User: The target is a DUF1573 domain-containing protein from Bacteroidales.

Target sequence: MRKFGTVSAVILLALTLASCSQEEGKKAKGDAIIAFAETNYEYGEIPFGGDGECEFFFRNTGETPLVLTHVKSTCGCTVPDWPHEPVKAGEQGIIRVSYDTQRVGFFKKSVYVYSNASNGAQRLYISGRVKPYDQEAVN

Starting minibinder: GGDGEYSEEEAREDEREQRRAARIVRRFPRNFERIMREFERQQGVEPPEDGSAEAMYEHYRRFYRWLERMEERDPEEFERMIAQ

Predicted structure:
Amino acid sequence: MRKFGTVSAVILLALTLASCSQEEGKKAKGDAIIAFAETNYEYGEIPFGGDGECEFFFRNTGETPLVLTHVKSTCGCTVPDWPHEPVKAGEQGIIRVSYDTQRVGFFKKSVYVYSNASNGAQRLYISGRVKPYDQEAVN
Amino acid sequence: GGDGEYSEEEAREDEREQRRAARIVRRFPRNFERIMREFERQQGVEPPEDGSAEAMYEHYRRFYRWLERMEERDPEEFERMIAQ
């Protein structure tokens, strides 16, 4: 009789994967990035005193909040509205620009957008032509 | 007439503005950090340690309100600050 029974009690297979997540220490290192849908607005011809408003849409395509710190335009062009709060990653914002349509003639003006975006300041353009005031009534 | 100035003055103005803007663009990354640190110093706040998007958002929102107050108080001084 020989015949060793090898019996070993095996009890269990614990799942021991405390493979930790990366603890913290790893902070979001991404940038804010400003991306405009279009950087040119062409008015075409505008009557004297006509509508000089236009809008530029952008999105923060980065990973951290985007802060616009200053928006500057050339003479004859104002920026009446731009975001005064941070723009979250993935969110959109609008910059509204107004041209003084009492200024007759051709124009091409720039609007500069300064922010914390890693792609730097952005340059927007508006262009068009304001027709002269027609003071001679059709008689 | 030699007065076809419909765009001569505007062209000069635009060129001056473009040169000025190019200078500011080159300096802007450093100016943002400098202005941010001045905000933190003046308001007695520290940048968020965890770097989470929510914490950064709130920090930048406070910074933004501080910028608005500075501009309202003294627009010329504000412009000098951001142009440095």
């Amino acid at each position: 009789m020989r015949k060793f029974g090898t019996v070993s009690a095996v009890i269990l297979l614990a799942l021991t994967l405390a493979s930790c997540s990366q603890e913290e220490g790893k902070k979001a290192k991404g940038d804010a990035i400003i991306a405009f849908a279009e950087t040119n607005y062409e008015y075409g011809e505008i009557p004297f005193g006509g509508d000089g408003e236009c809008e530029f849409f952008f999105r923060n395509t980065g990973e951290t909040p985007l802060v616009l710190t200053h928006v500057k335009s050339t003479c004859g062009c104002t920026v009446p509205d731009w975001p005064h709060e941070p723009v979250k990653a993935g969110e959109q914002g609008i910059i509204r620009v107004s041209y003084d349509t009492q200024r007759v003639g051709f124009f091409k003006k720039s609007v500069y957008v300064y922010s914390n975006a890693s792609n730097g300041a952005q340059r927007l353009y508006i262009s068009g032509r304001v027709k002269p005031y027609d003071q001679e009534a059709v008689n | 007439g030699g007065d076809g100035e419909y765009s001569e003055e505007e062209a000069r103005e635009d060129e001056r503005e473009q040169r000025r803007a190019a200078r500011i663009v080159r300096r802007f990354p450093r100016n943002f950090e400098r202005i941010m640190r001045e905000f933190e110093r003046q308001q007695g706040v520290e940048p968020p340690e965890d770097g989470s998007a929510e914490a950064m958002y709130e920090h930048y929102r406070r910074f933004y309100r501080w910028l608005e107050r500075m501009e309202e108080r003294d627009p010329e001084e504000f412009e000098r600050m951001i142009a440095q």

All structures and binding outcomes here are computed, and none has been checked by experiment.

The first trial is F32→D + I82→Q. Binder F32 rests against target T69 and N116, and binder I82 against target H70. What happens?

Expert: Predicted affinity is lower, and the binder cannot be placed reliably. Losing hydrophobic contact at either site could be responsible. The starting design remains the parent sequence.

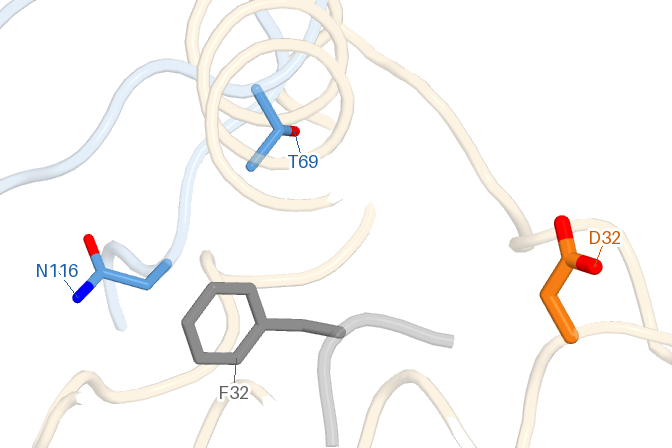
F32→D overlaid on the parent pose near target T69 and N116, with the old side chain gray, the new one orange and target residues blue. Dashes in these pictures mark polar contacts in a single prediction; a bond that most other predictions lack is treated as absent in the text.

User: What about E71→R, at a helix 2 position with no lasting target contact?

Expert: Computed binding goes up, and the mutation joins the parent sequence. The arginine only grazes target W82, so the contacts leave the gain largely unexplained.

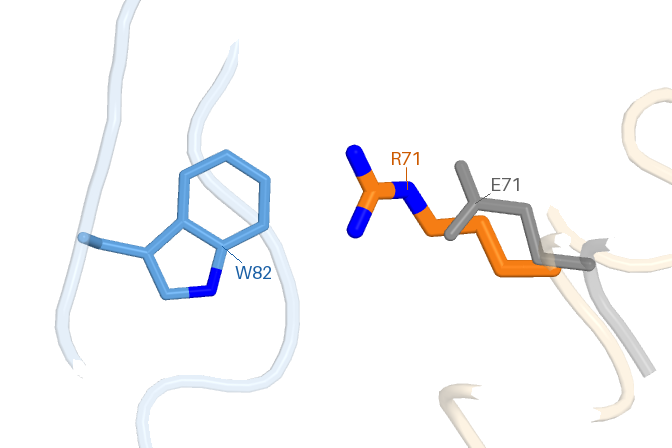
E71→R beside target W82.

User: In helix 1, Q18 brushes target T74, S110, Y112 and R123. How does Q18→F fare?

Expert: It is predicted to diminish binding sharply, leaving no dependable pose, and is dropped. A rigid aromatic ring may not fit where the flexible amide does.

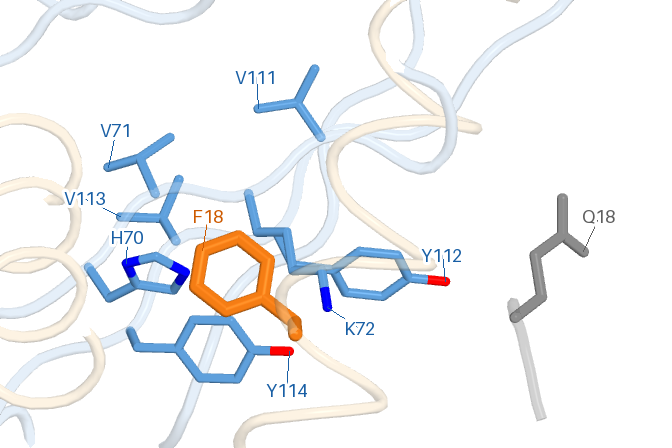
Q18→F overlaid on the parent pose, with target K72, Y112 and Y114.

User: Next is F32→R + Y64→F. Binder F32 touches target T69 and N116, while Y64, in helix 2, meets target H84.

Expert: Predicted affinity is much lower, and the placement is uncertain, so neither is kept. Either replacing a ring with a charge or removing the hydroxyl could be to blame.

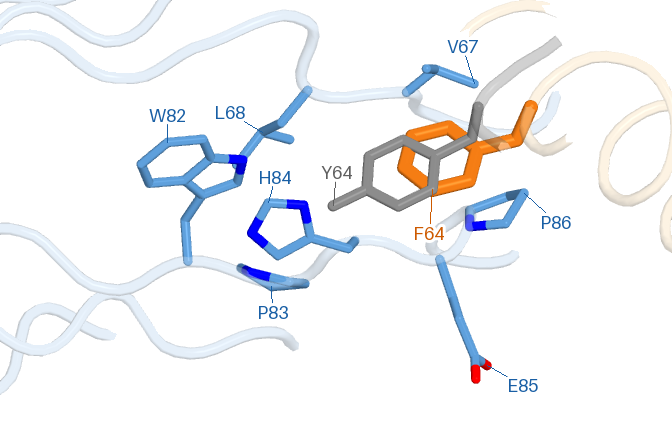
Y64→F among target V67, W82 and H84.

User: And V25→T + R61→E? V25, in helix 1, contacts target Y112 and A121. R61, in helix 2, forms a salt bridge with target E85 and leans on P86.

Expert: The pair is predicted to boost binding, and both are kept. The threonine retains target A121, while the glutamate retains target P86 but faces the like charge of E85. That looks unfavorable, so these contacts do not explain the improvement.

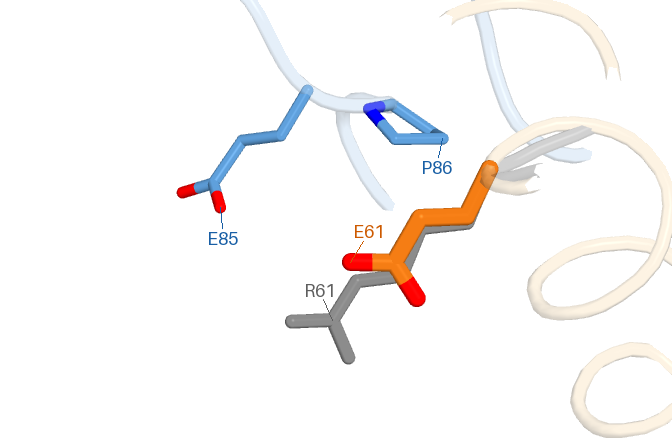
R61→E next to target E85 and P86.

User: What does I82→Y do in helix 3, where the isoleucine touches target H70?

Expert: Computed binding is about the same, so the parent sequence stands. The tyrosine keeps target H70 and hydrogen-bonds to T69. Binder D14 gains hydrogen bonds too, but binder T25 and F28 lose packing, perhaps cancelling the benefit.

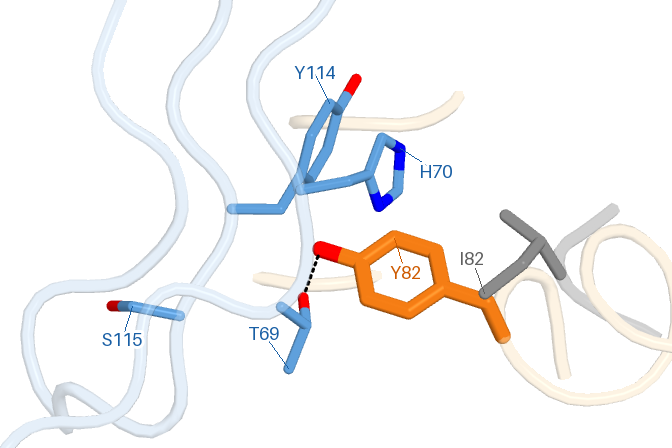
I82→Y near target T69 and H70.

User: Consider R20→V + Y57→D. R20, in helix 1, sits near the like charge of target K72, and Y57, in helix 2, lies against target P65, P86 and K88.

Expert: Computed binding goes down steeply, with no reliable pose, and both are discarded. A small, charged aspartate probably replaces a ring against two prolines poorly, though the valine may also contribute.

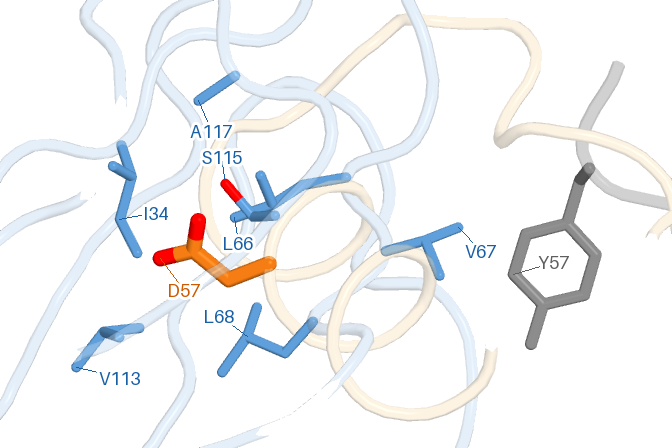
Y57→D overlaid on the parent pose, with target L66, V67 and L68.

User: Binder R71 now hydrogen-bonds to the backbone of target T69. What if it reverts, R71→E?

Expert: The reversal is predicted to diminish binding, so arginine stays. The glutamate merely skims target H70. It cannot donate a hydrogen bond as arginine does, which may explain the preference.

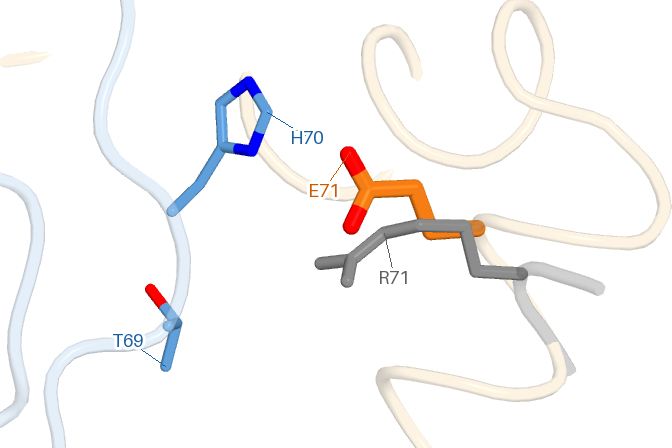
R71→E beside target T69 and H70.

User: How about M56→E + Y64→W in helix 2? The methionine lies against target P65, and the tyrosine contacts and hydrogen-bonds to target H84.

Expert: Predicted affinity is higher, and both enter the parent sequence. The glutamate still touches target P65, while the tryptophan spans target H84, E85 and P86 and bonds to the H84 backbone. The pose shifts, costing some helix 1 packing but giving binder D14 hydrogen bonds to target S110 and Y112 and a salt bridge with R123. The larger ring plausibly helps, though neither mutation is tested alone.

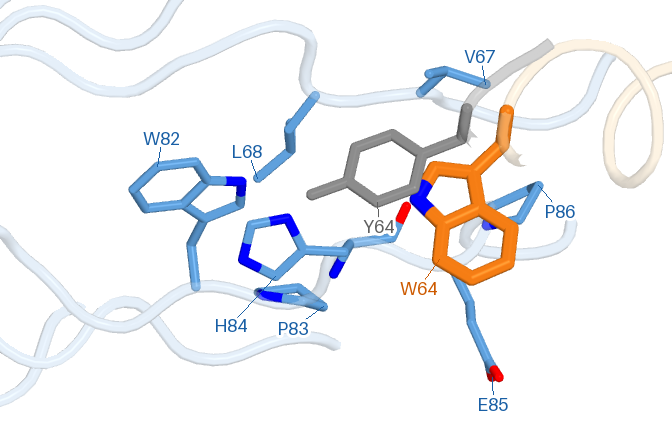
Y64→W among target V67, H84, E85 and P86.

User: What comes of A21→K + Y57→I? A21, in helix 1, nestles against target Y112 and Y114. Binder Y57 contacts target P65, P86 and K88 and hydrogen-bonds to the P86 backbone.

Expert: Predicted affinity is far lower, without a trustworthy pose, and the parent sequence is unchanged. Lysine may be too long for the space beside the target tyrosines, while isoleucine gives up both ring and hydroxyl. Their effects cannot be separated here.

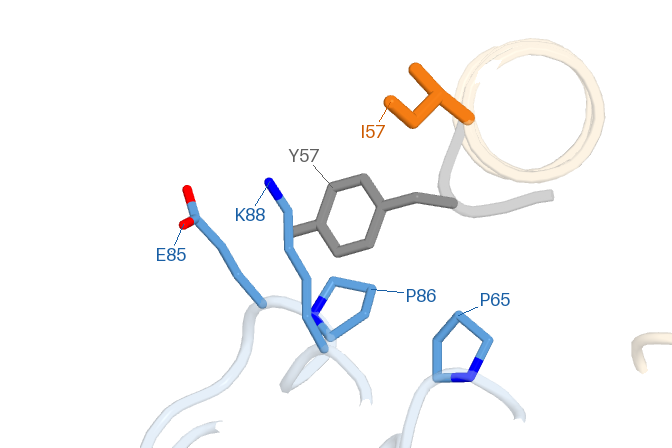
Y57→I overlaid on the parent pose near target P65, P86 and K88.

User: In helix 2, E68 hydrogen-bonds to target H84. What does E68→Q do?

Expert: Computed binding goes up, and glutamine is carried forward. It only brushes target L68 and T69, but binder W64 moves its hydrogen bond from the backbone of target H84 to that of L68, and binder R71 settles against target W82. The neutral amide may help indirectly, by letting its neighbors rearrange.

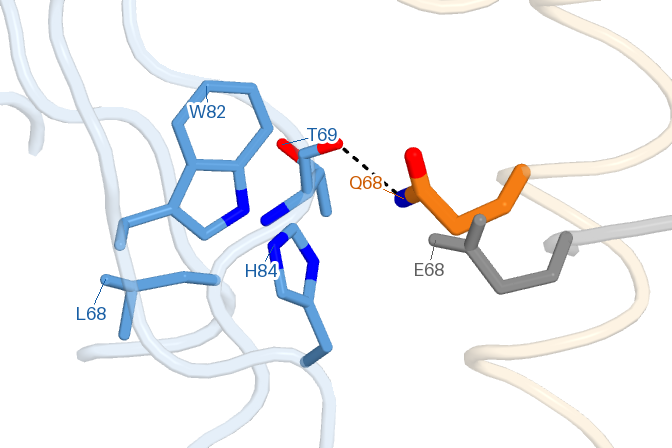
E68→Q near target L68, T69, W82 and H84.

User: Now take D14→E + Y57→W + F63→L. D14, in helix 1, touches target T74 and bonds with S110, Y112 and R123. In helix 2, Y57 engages target P86 and K88, and F63 rests on target V67.

Expert: Predicted affinity is essentially unchanged, and none is adopted. The glutamate keeps the same partners and adds a hydrogen bond to target T74. The tryptophan also reaches target P65 and E85 but lacks the bond to the P86 backbone, and the leucine loses target V67. Gains and losses may offset each other.

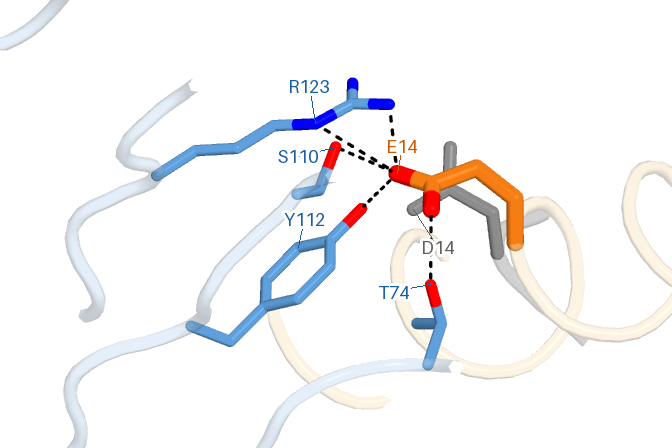
D14→E with target T74, S110, Y112 and R123.

User: And Q18→I + W64→H + L67→H? Binder Q18 touches target Y112 and hydrogen-bonds to R123. In helix 2, W64 engages target V67, L68 and H84, and L67 meets target T69.

Expert: Together they are predicted to diminish binding greatly, leaving the pose unresolved, and all are rejected. The cause could be the lost amide in helix 1 or the reduced hydrophobic surface in helix 2.

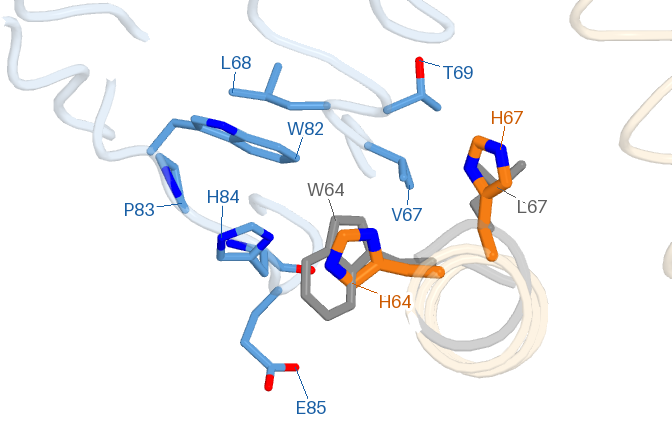
W64→H + L67→H near target V67, L68, T69 and H84.

User: What about D3→G + A22→D + P29→A? Binder D3, in a loop, grazes target V104, while A22 and P29, in helix 1, have no consistent partner.

Expert: Predicted affinity is higher, so all three join the parent sequence. The glycine makes no lasting contact, the aspartate hydrogen-bonds to the backbone of target A121, and the alanine fits against target N116 and S118. Binder T25 also gains packing, although a few other helix 1 contacts disappear. Removing proline may let the helix sit better, but no single mutation can be credited.

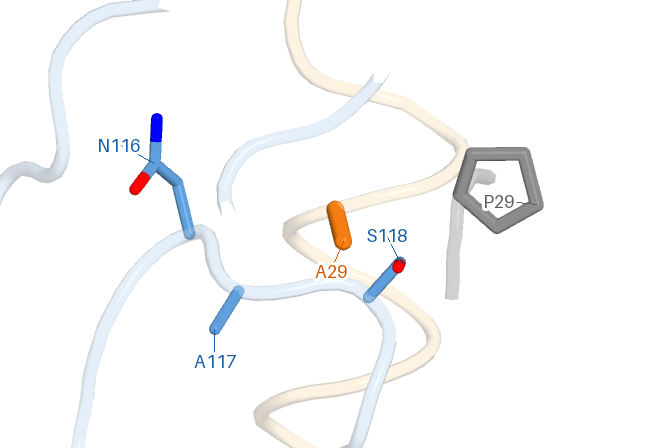
P29→A beside target N116, A117 and S118.

User: How does A21→F + D50→P fare? Binder A21 touches target Y114, and D50, in a binder loop, has no regular contact.

Expert: Computed binding goes down by a wide margin, and neither is kept. The phenylalanine contacts target Y112, A121, Q122 and R123, and the proline skims target G25. Binder D14 and D22 lose hydrogen bonds, suggesting that the ring crowds the interface, though the proline could matter too.

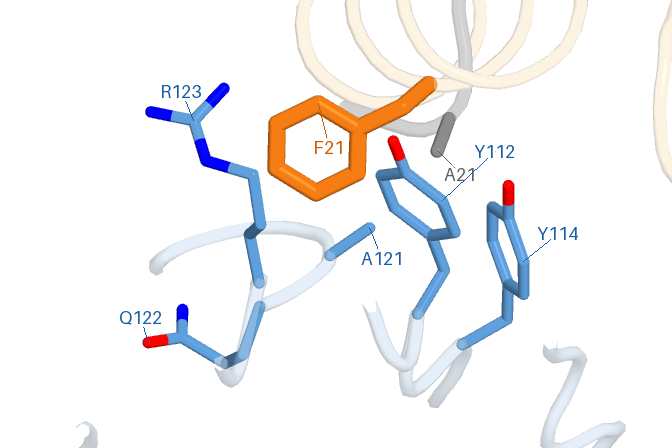
A21→F among target Y112, Y114, A121 and R123.

User: What does A21→V do alone, at that same contact with target Y114?

Expert: Predicted affinity is much lower, with no dependable placement, so alanine stays. Lysine, phenylalanine and valine are all larger than alanine, which suggests there is little room here.

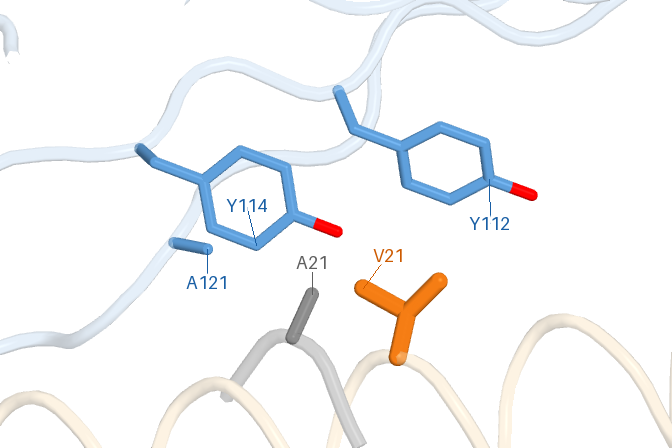
A21→V near target Y112, Y114 and A121.

User: In helix 1, F28 lies across target T69, S115 and N116. What happens with F28→E?

Expert: It is predicted to diminish binding severely, and phenylalanine is retained. No reliable pose emerges. A carboxylate probably cannot replace the ring's broad packing and is costly to bury.

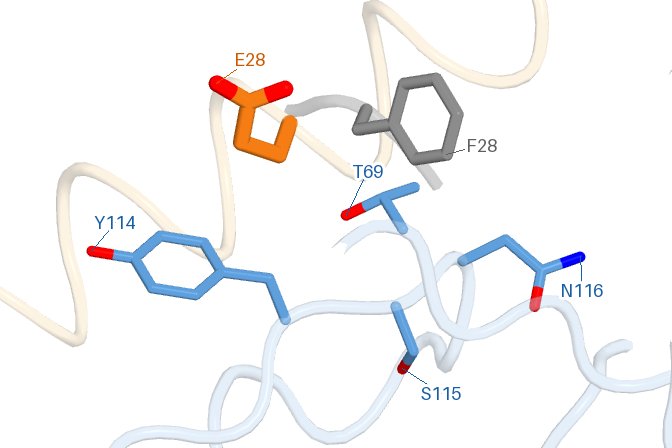
F28→E overlaid on the parent pose near target T69, S115 and N116.

User: Which design comes out best, and what does this target want?

Expert: The best design is: GGGGEYSEEEAREDEREQRRADRITRRFARNFERIMREFERQQGVEPPEDGSAEAEYEHYERFWRWLQRMRERDPEEFERMIAQ

It carries D3→G + A22→D + V25→T + P29→A + M56→E + R61→E + Y64→W + E68→Q + E71→R. Its predicted affinity is far higher than the starting design's, and its interface is modelled with confidence.

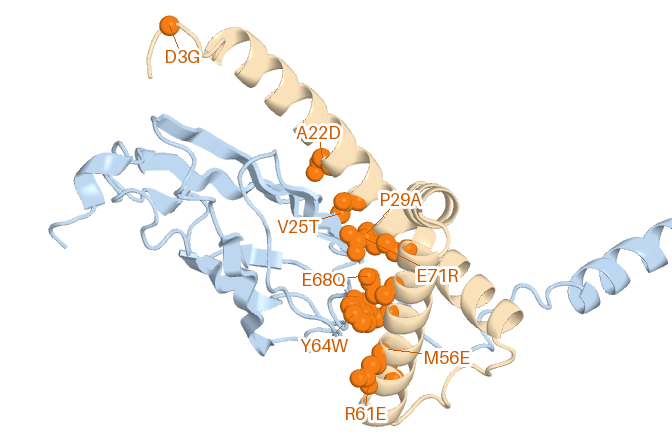
The final complex, with the target pale blue, the binder pale orange and side chains that differ from the start as orange spheres.

In binder helix 1, the predictions favor a small alanine at 21 against target Y114 and an aromatic ring at 28 over target T69, S115 and N116. They also favor polar residues facing target R123, namely an acid at 14 and glutamine at 18. Binder D22, T25, A29 and F32 line the target stretch from S115 to A121, though their support comes only from combined mutations.

In helix 2, the best model sets aromatic Y57, Y60 and W64 against the target surface formed by P65, V67, H84 and P86, with Y60 untested. Single mutations favor glutamine at binder 68 and arginine at 71, near target T69 and H70.

The predictions argue against enlarging binder 21, putting phenylalanine at 18, or placing glutamate at 28, 68 or 71. Less directly, they disfavor a charge at 32 and losing the ring at 57.